Researcher: The target is bacterial tRNA (cytidine(34)-2'-O)-methyltransferase.

Target sequence: MNEVVLYQPEIPPNTGNIIRLCANTQSKLSLIRPLGFELDNKHMRRAGLDYHDQSIVNVFDSFESWFSQRQCPFYTLSTHGKKYYHQQSYSHENIIMFGPETRGLPDHIRFHQMATCIKIPMAKAQRSLNLSNSVAICLYEVLRQQSFNFV

Starting minibinder: GHEDEDEDEDELEWLERTVEAIRNQFRTAREEARFIREELGDPEHGRAILEALRELAEDQRDWALAYLREEGLDEEFAEALFDAAFDEFDEGQ

All structures here, and all verdicts on whether binding rises, falls or holds, are computed rather than measured.

Is Glu70Gln/Glu71Leu in the binder a gain or a loss for binding?

Modeller: A predicted loss. Both glutamates, on the binder's second helix, form salt bridges with target Arg45, and the candidate has no reliable pose. Removing both negative charges beside that arginine probably hurts, though neither edit is isolated. The starting design stays the baseline.

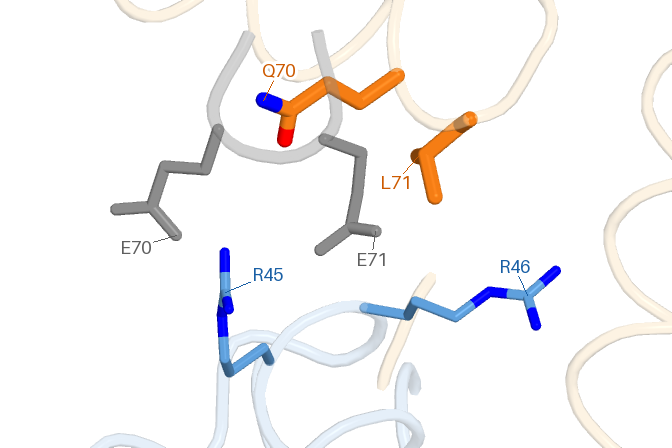
Glu70Gln/Glu71Leu overlaid on the earlier pose by target Arg45 and Arg46, with old side chains gray, new ones orange and target residues blue. Each close-up shows one of several predicted models, with close polar atoms joined by dashes; the text counts only contacts that most of the models share.

Researcher: After Ile49Val/Glu71Lys, does the binder hold the target more or less avidly?

Modeller: Less avidly, the model suggests. Binder Ile49, in the second helix, rests against target Ile137, and valine is a carbon shorter. Lysine puts a positive charge where Glu71 paired with target Arg45. Either could explain the uncertain placement, and neither is kept.

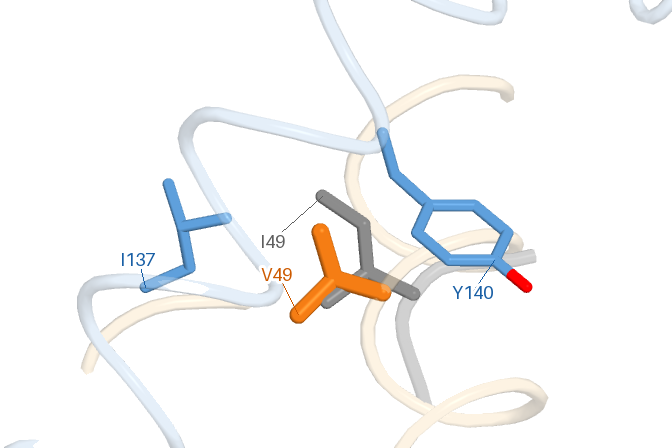
Ile49Val with target Ile137 and Tyr140.

Researcher: Should I expect Phe35Ile to boost binding?

Modeller: No, expect a decline. Phe35, on the binder's first helix, lies against target Pro121. Aromatic rings stack well on proline, and branched isoleucine may lack the flat face and reach. No clear pose emerges, so phenylalanine stays.

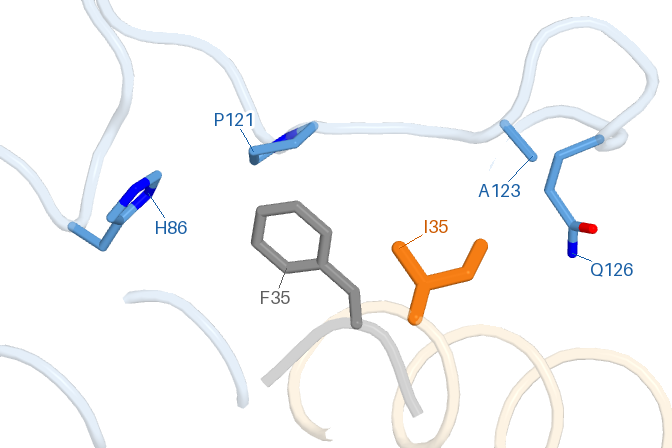
Phe35Ile with target His86, Pro121, Ala123 and Gln126.

Researcher: Would you call Asp10Gln a gain or a loss?

Modeller: A loss, as predicted, with no dependable pose. Binder Asp10 sits in a loop and only grazes target Arg46, so contacts explain little. Its charge may help at a distance. We keep aspartate.

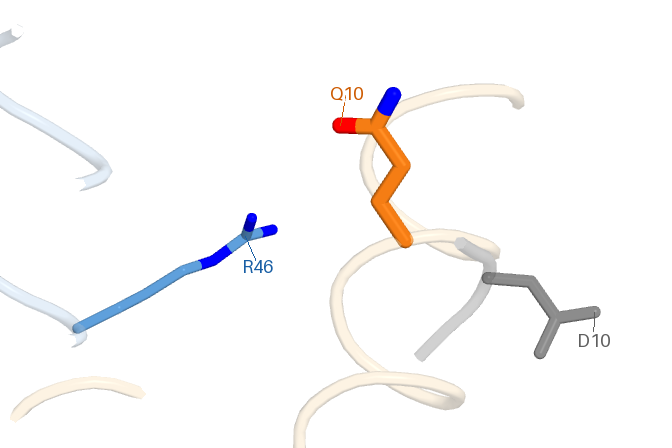
Asp10Gln with target Arg46.

Researcher: Does Asp42Asn make binding more or less avid?

Modeller: More avid, according to the prediction. In the loop between the binder's helices, Asp42 has no stable target contact, whereas Asn42 settles against target Arg144. Binder Glu44 also meets Arg144, and binder His45 touches target Ile137 and hydrogen-bonds to its backbone, while binder Gln25 loses its packing on target Asn133. Shedding a negative charge near target Glu141 may let the loop approach. This becomes the baseline.

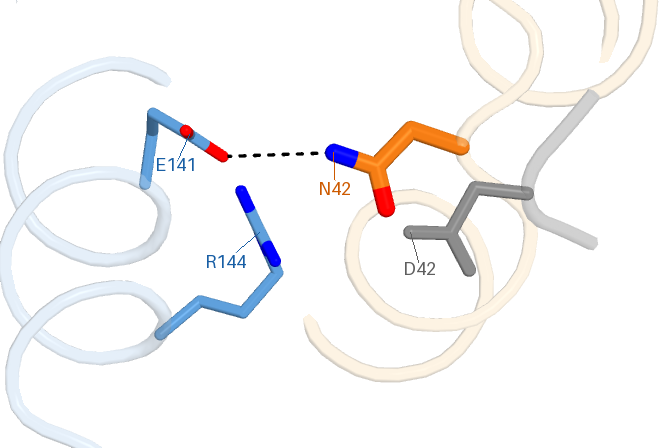
Asp42Asn with target Glu141 and Arg144.

Researcher: Is Tyr67Glu likely to boost binding?

Modeller: No, expect about the same. Tyr67, on the binder's second helix, leans on target Arg45 and Arg46, and glutamate swaps that for a salt bridge to Arg45. Binder Trp63 gains a hydrogen bond to that arginine's backbone, but binder Glu71 loses its bridge, and binder Gln25 its hydrogen bond to target Asn133. The exchanges seem to cancel, and the baseline keeps tyrosine.

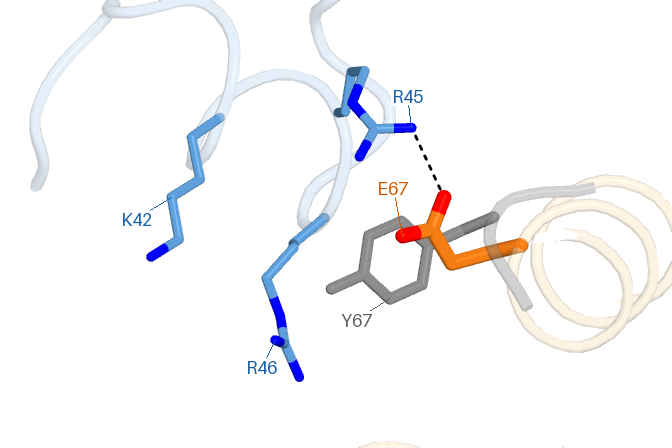
Tyr67Glu with target Lys42, Arg45 and Arg46.

Researcher: In your view, is Ala48Val/Leu53Lys a gain or a loss?

Modeller: A large predicted loss. On the binder's second helix, Ala48 touches target Phe148, and Leu53 nestles against target Asn133 and Ala136. Valine may crowd the first site, or lysine may bury a charge in the second. With paired edits and no trustworthy pose, I cannot separate them. Both are dropped.

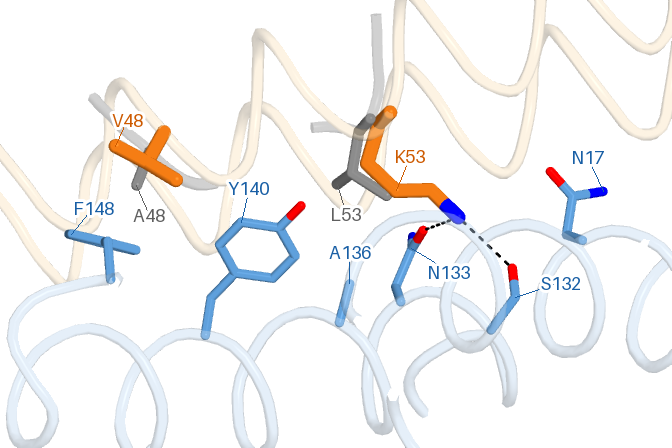
Ala48Val/Leu53Lys with target Asn17, Ser132, Asn133, Ala136, Tyr140 and Phe148.

Researcher: After Glu44Asp, is the target bound more or less avidly?

Modeller: Far less avidly, in the model. Glu44, early in the binder's second helix, lies along target Arg144, but the candidate finds no convincing placement. Aspartate keeps the charge and loses a methylene, so reach or helix stability probably matters. Glutamate stays.

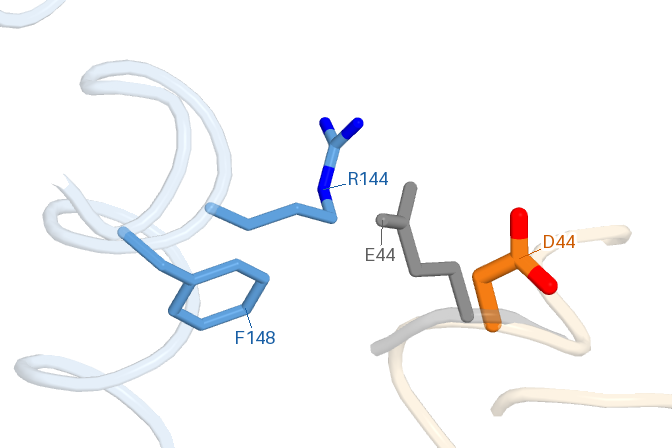
Glu44Asp with target Arg144 and Phe148.

Researcher: Should Glu51Asp/Gln60Gly boost binding?

Modeller: No, expect a steep decline, with the pose unresolved. Binder Glu51 has no lasting target contact and binder Gln60 only brushes target Pro13 and Asn17, so lost contacts hardly account for it. Both replacements are poorer helix formers and may weaken the second helix. The baseline stands.

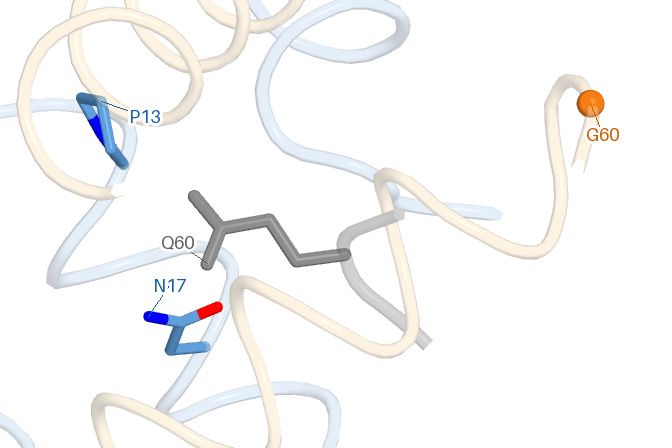
Gln60Gly overlaid on the earlier pose, with target Pro13 and Asn17.

Researcher: Is Trp63Tyr a gain or a loss?

Modeller: A predicted gain. Trp63, on the binder's second helix, contacts target Gly48 and Asp50. Tyrosine keeps Gly48 and trades Asp50 for target Arg20, so the smaller ring may fit better beside the arginine. Binder Ile49 also picks up target Ala136. Binder Glu71 loses its salt bridge to target Arg45, which suggests that bridge is dispensable. The edit joins the baseline.

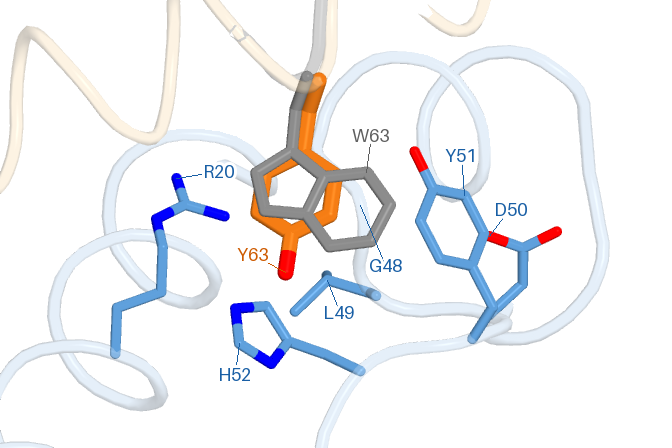
Trp63Tyr with target Arg20, Gly48, Leu49, Asp50, Tyr51 and His52.

Researcher: With Glu31Asp/Leu56Gly, is binding more or less avid?

Modeller: Much less avid, by the prediction. Binder position 31, in the first helix, only skims the target, at Gln126 before and Arg127 after. Binder Leu56 covers target Asn17, Arg20 and Leu21, while glycine scarcely reaches Asn17. Binder Glu44 and Ala48 also lose their partners, and new contacts from binder Gln25, Tyr67 and Glu71 do not compensate. I suspect the missing leucine, though it is not isolated. Neither edit is kept.

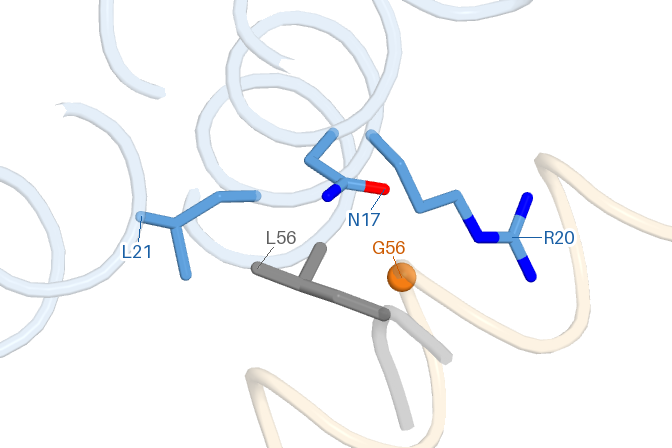
Leu56Gly with target Asn17, Arg20 and Leu21.

Researcher: Can I expect a boost from Glu32Phe?

Modeller: No, expect a sharp drop. Glu32, on the binder's first helix, fits against target Leu129 and Ile137. Those hydrophobic neighbours might seem to invite phenylalanine, yet the candidate cannot be placed with confidence. The rigid ring may be too bulky, so glutamate remains.

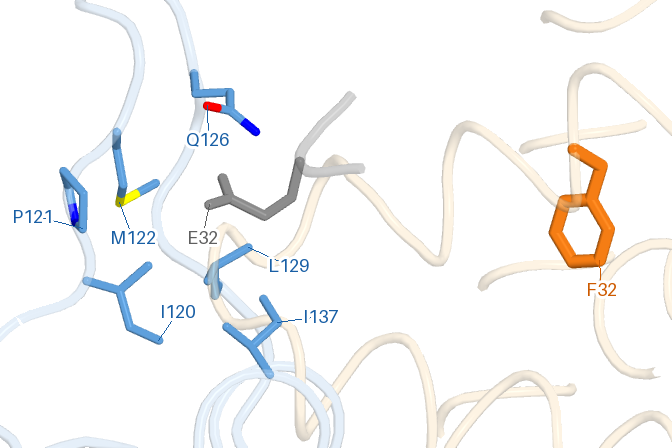
Glu32Phe overlaid on the earlier pose, with target Ile120, Pro121, Met122, Gln126, Leu129 and Ile137.

Researcher: Do you see Glu11Pro/Ala29Ile as a gain or a loss?

Modeller: A computed gain. In the binder's first helix, Ala29 hardly reaches target Asn133, whereas isoleucine presses against both Asn133 and Ile137. Pro11 gives up the salt bridge from Glu11 to target Arg46 and has no consistent contact. Binder Tyr63 now meets target Arg45 and hydrogen-bonds to its backbone, while binder Ile49 and Leu56 lose target Ala136 and Leu21, respectively. Filling space at position 29 is a plausible cause, but the credit belongs to the pair. Both enter the baseline.

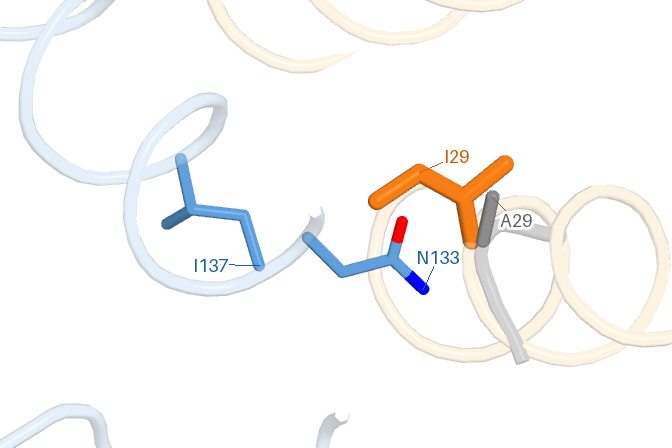
Ala29Ile with target Asn133 and Ile137.

Researcher: On this baseline, does Glu32Phe bind more or less avidly?

Modeller: Far less avidly, the prediction says, with no settled pose. Here binder Glu32 touches target Ile137 and hydrogen-bonds to the backbone of target Ala123, which phenylalanine's side chain cannot do. The result on both baselines suggests a site for something slim with a polar tip. Glutamate stays.

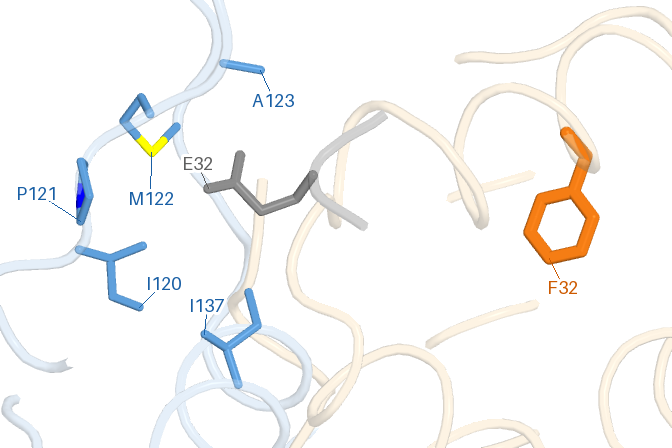
Glu32Phe overlaid on the earlier pose, with target Ile120, Pro121, Met122, Ala123 and Ile137.

Researcher: Should I expect Asn42Arg to boost binding?

Modeller: No, expect a large decline. Binder Asn42 hydrogen-bonds to target Glu141 and rests on target Arg144. Arginine instead bonds to the backbone of target His86 and brings its positive charge close to Arg144, probably causing repulsion. The binder also loses contacts with target Asn17, Asn24 and Arg45, while gaining ones with Tyr140 and Leu21. Neutral asparagine outperforms both charged residues tried here, and it stays.

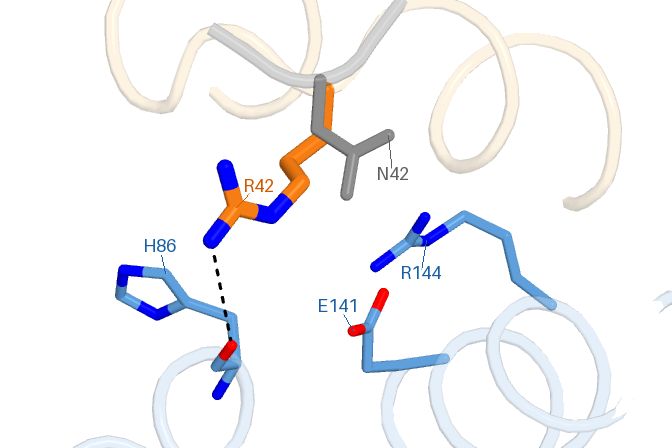
Asn42Arg with target His86, Glu141 and Arg144.

Researcher: Which design comes out best overall?

Modeller: The one carrying Glu11Pro/Ala29Ile/Asp42Asn/Trp63Tyr. It is predicted to bind far better than the start, with a confidently modelled interface.

Final sequence: GHEDEDEDEDPLEWLERTVEAIRNQFRTIREEARFIREELGNPEHGRAILEALRELAEDQRDYALAYLREEGLDEEFAEALFDAAFDEFDEGQ

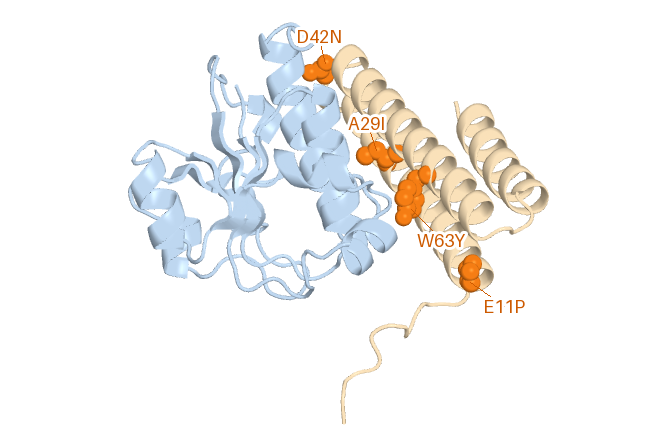
The final complex, with the target pale blue, the binder pale orange and side chains that differ from the start as orange spheres.

Researcher: What does this target want from a binder?

Modeller: The predictions favor hydrophobic packing around target Ile137 and Tyr140, supplied by binder Ile29, Ile49 and Ala52, with binder His45 adding hydrogen bonds to target Tyr85 and the Ile137 backbone. They favor an aromatic ring at binder position 35 against target Pro121, and glutamate at 32 reaching the target's Ala123 backbone. Beside target Glu141 and Arg144, they prefer a neutral amide at binder position 42 and glutamate's full length at 44.

Along the second helix, the best model uses binder Leu56 against target Asn17 and Arg20, Asp59 bonded to target Asn24, and Tyr63 against target Arg45 and Gly48. Binder Glu70 pairs with Arg45, and position 67 accepts tyrosine or glutamate.

The predictions disfavor a bulky ring at 32, either charge tried at 42, a shorter acid at 44, and neutralizing Asp10 or both Glu70 and Glu71. Less certainly, since these edits came in pairs, they argue against lysine at 53 or 71 and glycine within the second helix.